The starting design is a 66-residue minibinder that lays two helices against ribosomal RNA small subunit methyltransferase D from Wohlfahrtiimonas. Everything said here about its structure and binding comes from computed predictions, not measurements.

Target: MKKTQSHTIRIIGGDYRSRLLTVMDKEGLRPTGNRMRETLFNWLQPIIIGQTCLDLFAGSGALGMEALSRGAKFVTFVEKDREAFATLKQNVMSICKESERYQLLNKDAVQVAALTQAYGVIFLDPPFGLPELLTNALTALQASPHFASVRYLVIERSLAMKIEAIEGFSVHREMNTKESNVSLWVRA

Starting design: SLKEDLDKIINIMLKILLKFQKFEKKHAKTEKIKKKMKKIKKKMIKIIREFRLLAEELLKEDEESQ

The two are predicted to dock like this:
């Protein structure tokens, strides 16, 4: 059976385990695979409870929703694309009934880089093929006076992209898949 | 308004920083030049942080004088 219009991914663990997120089939919107998300959240398990998180390139909301499911206190979801944002909003609101635990922003990631509250964890999973988005977002974050509060960065990138050292952070964990790298950076 | 004026200045400063970064990527060919431009970029980042802290202070004072 061929499925051309309806794609879903499953929340892997936590309070929302097995709940489904609609994934928009659009160029540049690529969900992190199940294996990668599972490994990532095993790494994050000792630190995610009670954290305030920023999902800066939210897409379907898979990373931010997994964080909420596993006990994050609050997640800001950012998605620039209006169609993807509508899907994101539906995903989040249909699953998390506690509206005080999230914020949804239909904005450019660079514009949101002005951190108006303390975030402990930031997810940076921009669409592949636009490597400037990641470097611009990182630069904009570093220009925020609130960046000093960030303890963890989660970065997904294509294997072809090299990331320069981020001052004050070191890579604690990383994993390659066939086409991508996911790394957990920890503030020294 | 004060807030709108501050937001405009901050957005311009960020735009300049990102244009400088693109210029660096395109034109910094030697390690000597790369080091100099990285140093300048760090200074630009510091100035933006300082202005944004000042902007927060100005908005707080304006709110209290209302």
């Amino acid at each position: 059976m061929k499925k051309t219009q309806s794609h879903t991914i499953r929340i892997i663990g936590g309070d929302y385990r097995s709940r489904l997120l609609t994934v928009m089939d659009k160029e540049g919107l690529r969900p992190t695979g199940n294996r990668m998300r599972e490994t990532l959240f095993n790494w994050l398990q000792p630190i995610i409870i009670g954290q305030t998180c920023l999902d800066l390139f939210a897409g379907s909301g898979a990373l931010g929703m997994e964080a909420l499911s596993r006990g994050a206190k609050f997640v800001t979801f950012v998605e620039k694309d209006r169609e993807a944002f509508a899907t994101l909003k539906q995903n989040v609101m249909s699953i998390c009934k506690e509206s005080e635990r999230y914020q949804l922003l239909n904005k450019d990631a660079v514009q949101v880089a002005a951190l108006t509250q303390a975030y402990g964890v930031i997810f940076l999973d921009p669409p592949f093929g636009l490597p400037e988005l990641l470097t611009n977002a990182l630069t904009a974050l570093q220009a925020s006076p609130h960046f000093a509060s960030v303890r963890y960065l989660v970065i997904e990138r294509s294997l072809a992209m090299k990331i320069e050292a981020i001052e004050g952070f070191s890579v604690h964990r990383e994993m390659n898949t066939k086409e991508s790298n996911v790394s957990l950076w920890v503030r020294a | 308004s004060l807030k709108e004026d501050l937001d405009k200045i901050i957005n311009i400063m960020l735009k300049i920083l990102l244009k400088f970064q693109k210029f660096e990527k395109k034109h910094a060919k030697t390690e000597k030049i790369k080091k100099k431009m990285k140093k300048i970029k760090k200074k630009m980042i510091k100035i933006i942080r300082e202005f944004r802290l000042l902007a927060e202070e100005l908005l707080k004072e304006d709110e209290e004088s209302q």

Residues numbered above 100 belong to the target, and the rest to the binder. The binder's first helix rests on N136 and T139, in a target helix. Its second runs past Q142 and A143 to the loop residues S144, P145 and H146, also reaching A114 and E167. Each variant is made from, and compared with, the best design so far, called the reference.

## Variant 1

Q: L18, in the first helix, packs against N136 and T139. R49, in the second, hydrogen-bonds to the Q142 backbone and lies on A143. What does L18Y/R49E do?

A: Predicted binding is greatly reduced, and no reliable pose emerges. Glutamate cannot donate arginine's side-chain hydrogen bonds, and tyrosine may crowd the target helix. Either could be responsible.

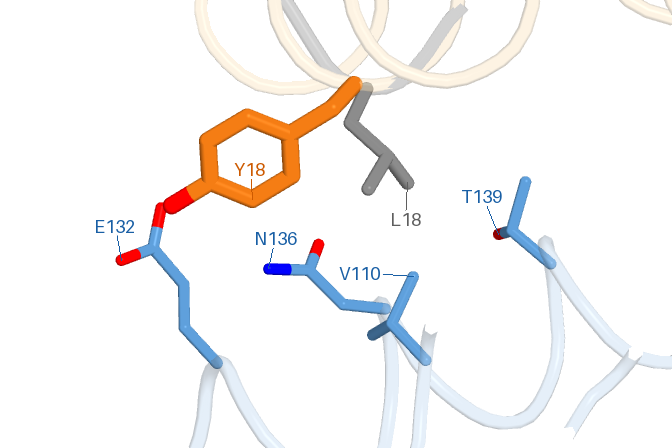
L18Y overlaid on the reference pose near N136 and T139, with the old side chain gray, the new one orange and target residues blue. Only one of the repeated predictions is pictured each time, with dashes for its possible hydrogen bonds; only those that persist from model to model count as bonds in the text.

## Variant 2

Q: L18Y/R49L changes the same contacts, this time putting a hydrophobic residue beside Q142 and A143. How does it compare?

A: It scores far below the reference, with its placement uncertain. Leucine avoids a negative charge but also lacks a side-chain donor. The shared L18Y could equally explain both results.

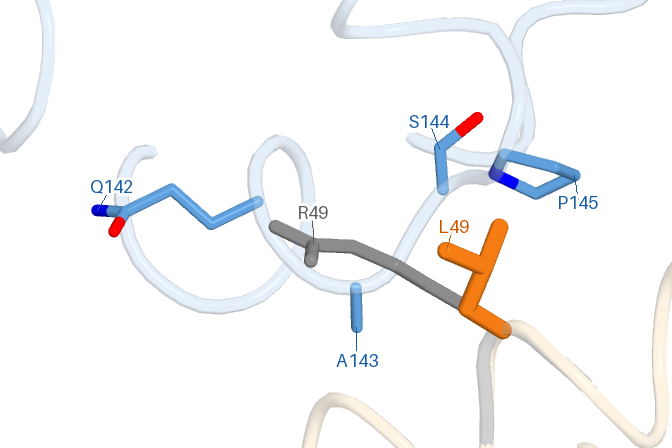
R49L overlaid on the reference pose beside Q142, A143 and P145.

## Variant 3

Q: L17 rests on T139, while R52 contacts A114, S144 and P145 and hydrogen-bonds to the A143 backbone. What follows from L17F/R52Q?

A: The modelled interface deteriorates sharply, leaving no dependable pose. A rigid ring may fit poorly against T139, though the shorter, neutral glutamine could also contribute.

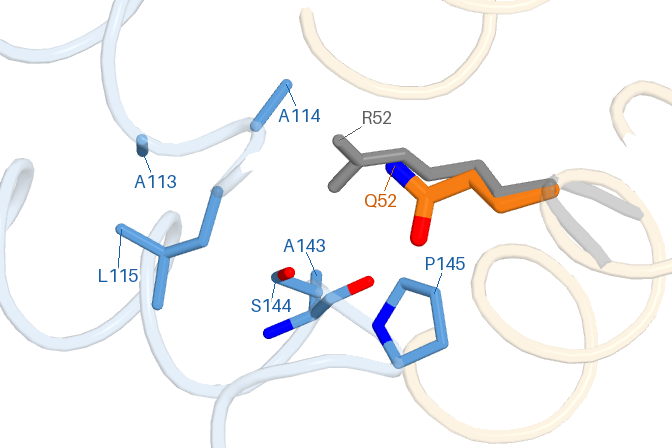
R52Q overlaid on the reference pose near A114, A143, S144 and P145.

## Variant 4

Q: Further along the second helix, L53 touches P145 and E56 hydrogen-bonds to H146. How does L53V/E56R fare?

A: It is inferior by the score. Both new residues touch P145, but the H146 bond disappears. Binder K38 gains a salt bridge to E164, and R52 leaves A114. Arginine may be a poorer partner for histidine, or valine may cover the proline less well.

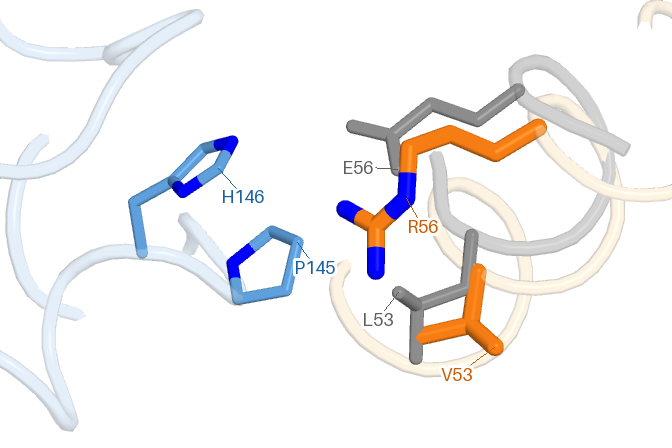
E56R and L53V beside P145 and H146.

## Variant 5

Q: K42 forms a salt bridge with E167, and R49 bonds to the Q142 backbone. What is the effect of K42M/R49Y?

A: Predicted binding is reduced, and the pose is uncertain. Methionine cannot form the salt bridge, and tyrosine may not reproduce arginine's bonding geometry. Their effects cannot be separated.

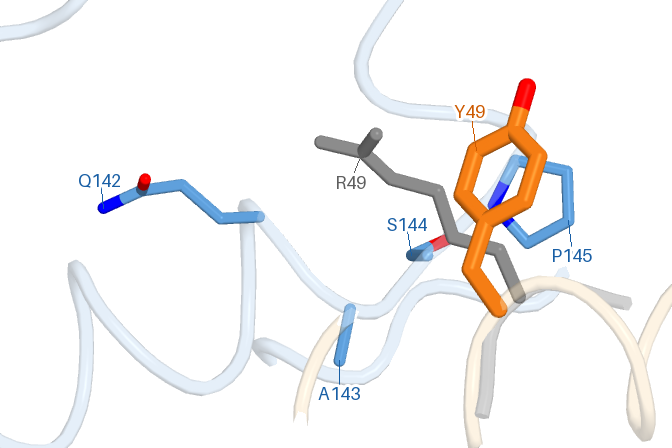
R49Y near Q142, A143, S144 and P145.

## Variant 6

Q: Q21 hydrogen-bonds to N136 and T139 and packs on the latter, whereas K38 has no stable target contact. What happens with Q21L/K38R?

A: The variant is far inferior by the score and has no trustworthy pose. Since K38R is conservative, the likelier cause is leucine's inability to hydrogen-bond with these polar target residues.

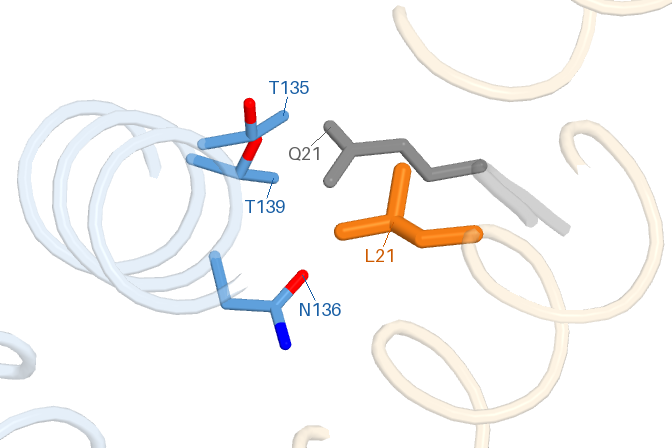
Q21L beside T135, N136 and T139.

## Variant 7

Q: L18 covers N136 and T139, and R52 reaches A114 and the stretch from A143 to P145. Where does L18E/R52Y land?

A: It scores far below the reference, without a settled pose. Glutamate may be costly to bury where leucine packed, and a ring at 52 may crowd the target loops.

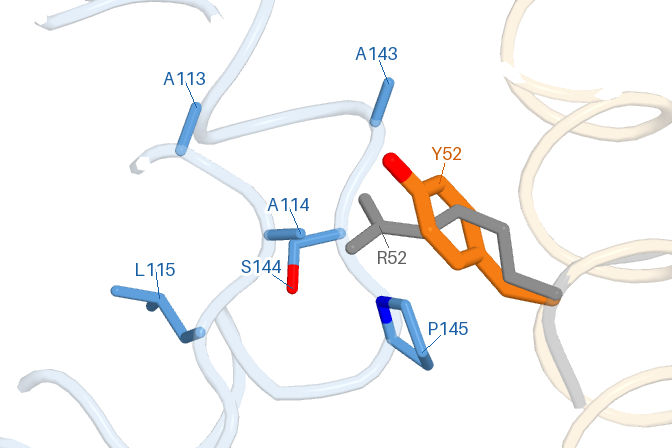
R52Y overlaid on the reference pose near A114, A143, S144 and P145.

## Variant 8

Q: I10, in the first helix, makes no lasting contact, and L53 lies against P145. What does I10Y/L53I do?

A: Predicted binding is improved, and this becomes the reference. Y10 reaches A114, while I53 keeps the P145 contact. R49 shifts its packing from A143 to P145, R52 leaves A114, and the K42 salt bridge to E167 is lost. The longer tyrosine plausibly fills space that isoleucine could not reach, although L53I may contribute.

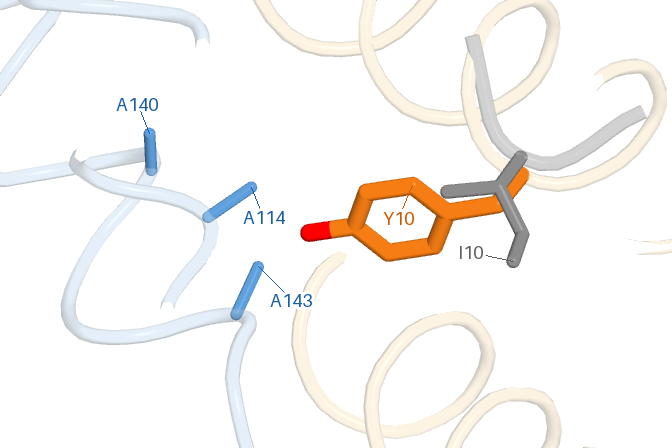
I10Y near A114, A140 and A143.

## Variant 9

Q: In the new reference, L14 packs against A140, while R52 touches P145 and bonds to the backbone of A114 and L115. How does L14Y/R52H compare?

A: The modelled interface deteriorates markedly, and the binder cannot be placed reliably. Tyrosine may be too large for the space over A140, and histidine introduces another possibly awkward ring at 52.

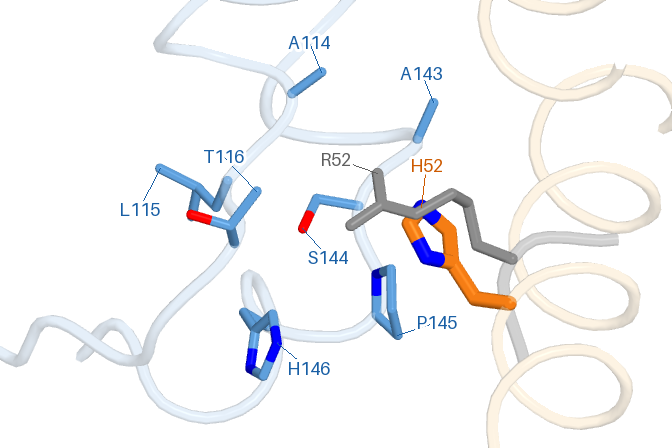
R52H near A114, L115 and P145.

## Variant 10

Q: I48 sits on A143, and D62, near the binder's end, has no regular target contact. What comes of I48V/D62Y?

A: It scores far above the reference and replaces it. V48 still touches A143, and Y62 makes no stable contact. Y10 gains a hydrogen bond to the A143 backbone, I45 reaches T139 and R49 regains A143, though E56 loses its H146 bond. The smaller valine may let the helices settle closer, but an indirect effect of Y62 cannot be excluded.

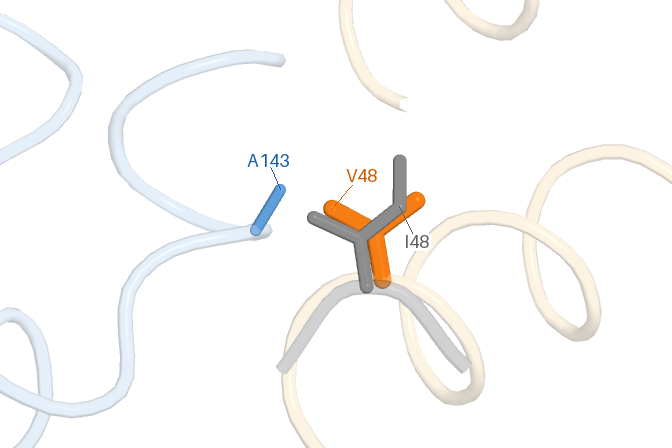
I48V beside A143.

## Variant 11

Q: L17 contacts T139, and I45 now spans T139, Q142 and A143. What is the result of L17W/I45M?

A: Predicted binding is greatly reduced, with no convincing pose. As with phenylalanine earlier, a ring at 17 may be too bulky against T139. Methionine could add to the loss.

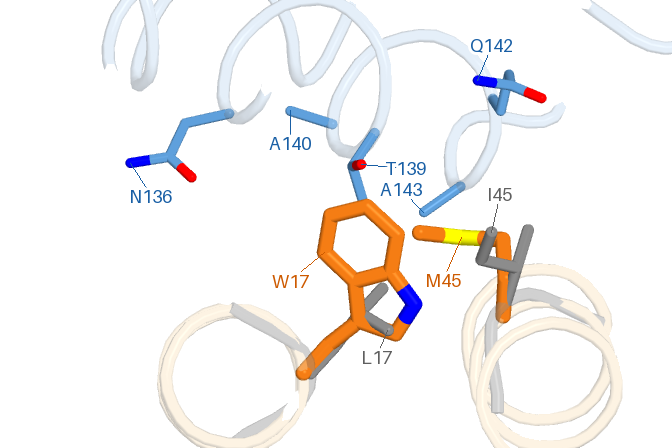
I45M and L17W overlaid on the reference pose near T139, Q142 and A143.

## Variant 12

Q: Y10 packs on A114 and bonds to the A143 backbone, while I53 meets P145. How does Y10L/I53F fare?

A: The variant is inferior by the score. L10 loses steady contact with the target, while F53 still meets P145. R52 picks up packing on A114 and bonds to the A114 and L115 backbone, yet the design falls short. This suggests that tyrosine's reach and hydroxyl matter, though F53 may share the cost.

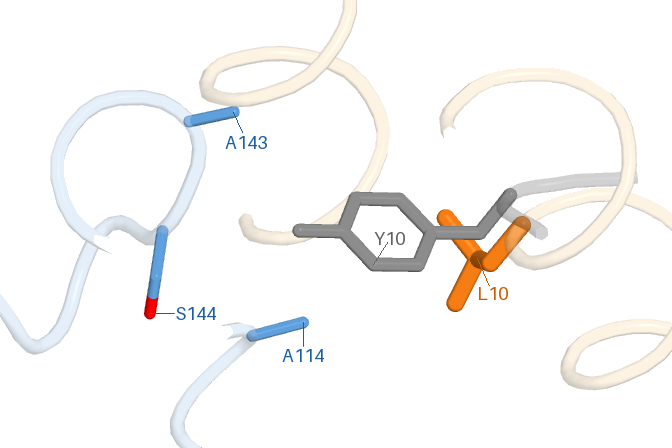
Y10L near A114, A143 and S144.

## Variant 13

Q: N11 has no persistent target contact, and R52 currently packs on P145. What does N11M/R52G do?

A: The modelled interface improves, making this the reference. M11 has no stable contact either, and G52 only grazes P145. Y10 and E56 now pack on that proline as R49 leaves it, and E56 recovers its H146 bond. Removing the side chain may make room for neighbors, which glutamine, tyrosine and histidine would not. Methionine might also help by favoring the binder's helix.

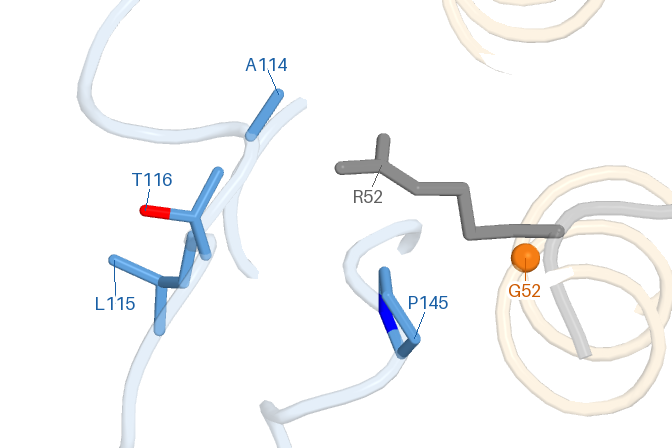
R52G near A114, L115 and P145.

## Variant 14

Q: L14 lies on A140. R49 bonds to the Q142 backbone, packs on A143 and shares a backbone-to-backbone hydrogen bond with it. What follows from L14W/R49H?

A: It is far inferior by the score, and its pose is unresolved. Tryptophan may overfill the space at A140, as suspected for tyrosine, and histidine lacks arginine's reach.

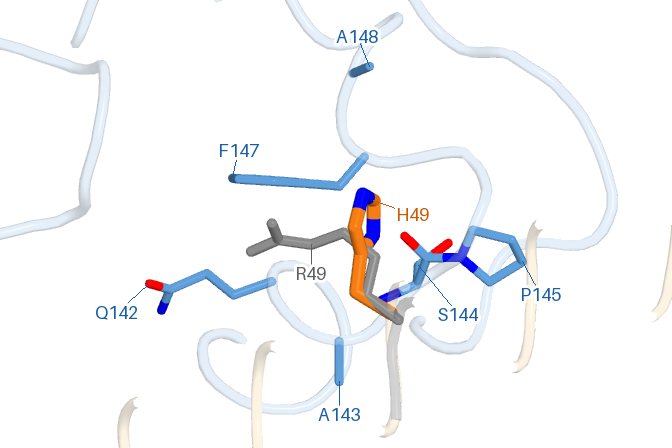
R49H overlaid on the reference pose beside Q142, A143 and P145.

## Variant 15

Q: I45 covers T139, Q142 and A143, while E56 touches P145 and H146 and hydrogen-bonds to the histidine. What happens with I45W/E56F?

A: Predicted binding is sharply reduced. W45 keeps Q142 and A143 but loses T139, and F56 has no steady contact. Y10 gains a bond to the A114 backbone and packing on L115. The bulky tryptophan may displace the helix, while phenylalanine cannot supply glutamate's hydrogen bond.

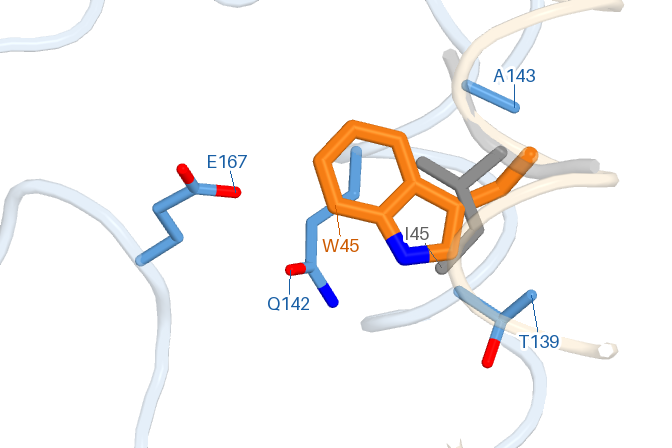
I45W near T139, Q142 and A143.

## Variant 16

Q: I45 bridges T139, Q142 and A143, and K46 only brushes E167. How does I45M/K46Q compare?

A: It scores below the reference. M45 retains only T139, and Q46 has no lasting contact. Branched isoleucine probably fits this patch better than flexible methionine, although losing a positive charge near E167 may also matter.

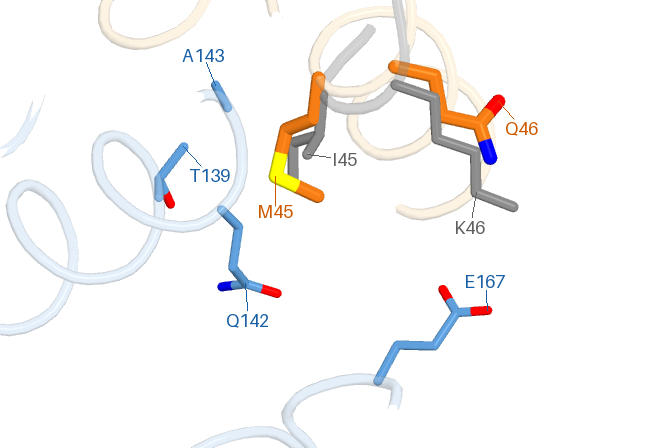
I45M and K46Q near T139, Q142, A143 and E167.

## The final design

Variant 13 is the best overall, carrying I10Y/N11M/I48V/R52G/L53I/D62Y. It scores far above the starting design, and its interface is predicted with confidence.

Final sequence: SLKEDLDKIYMIMLKILLKFQKFEKKHAKTEKIKKKMKKIKKKMIKIVREFGILAEELLKEYEESQ

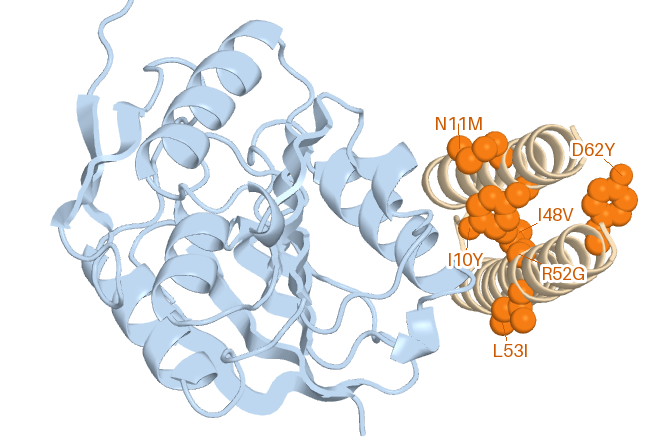
The final complex, with the target pale blue, the binder pale orange and side chains that differ from the start as orange spheres.

## What this target wants from a binder

The predictions favor moderate-sized aliphatic side chains along the target helix: L14 on A140, L17 and L18 around T139, I45 across T139, Q142 and A143, and V48 on A143. Toward the loops, they favor tyrosine at 10, reaching A114, P145 and the A143 backbone, with glycine at 52 and isoleucine at 53 beside P145.

The favored polar partners are Q21 for N136 and T139, R49 for the Q142 backbone, and E56 for H146. In the final model, binder K41 also forms a salt bridge with E164, while binder E24 lies near that same negative charge; neither position was varied.

The predictions argue against aromatic rings at 14, 17, 18, 45 and 52, charge at 18, methionine at 45, and giving up Y10, Q21, R49 or E56. Because replacements always came in pairs, each preference for a single position remains an inference.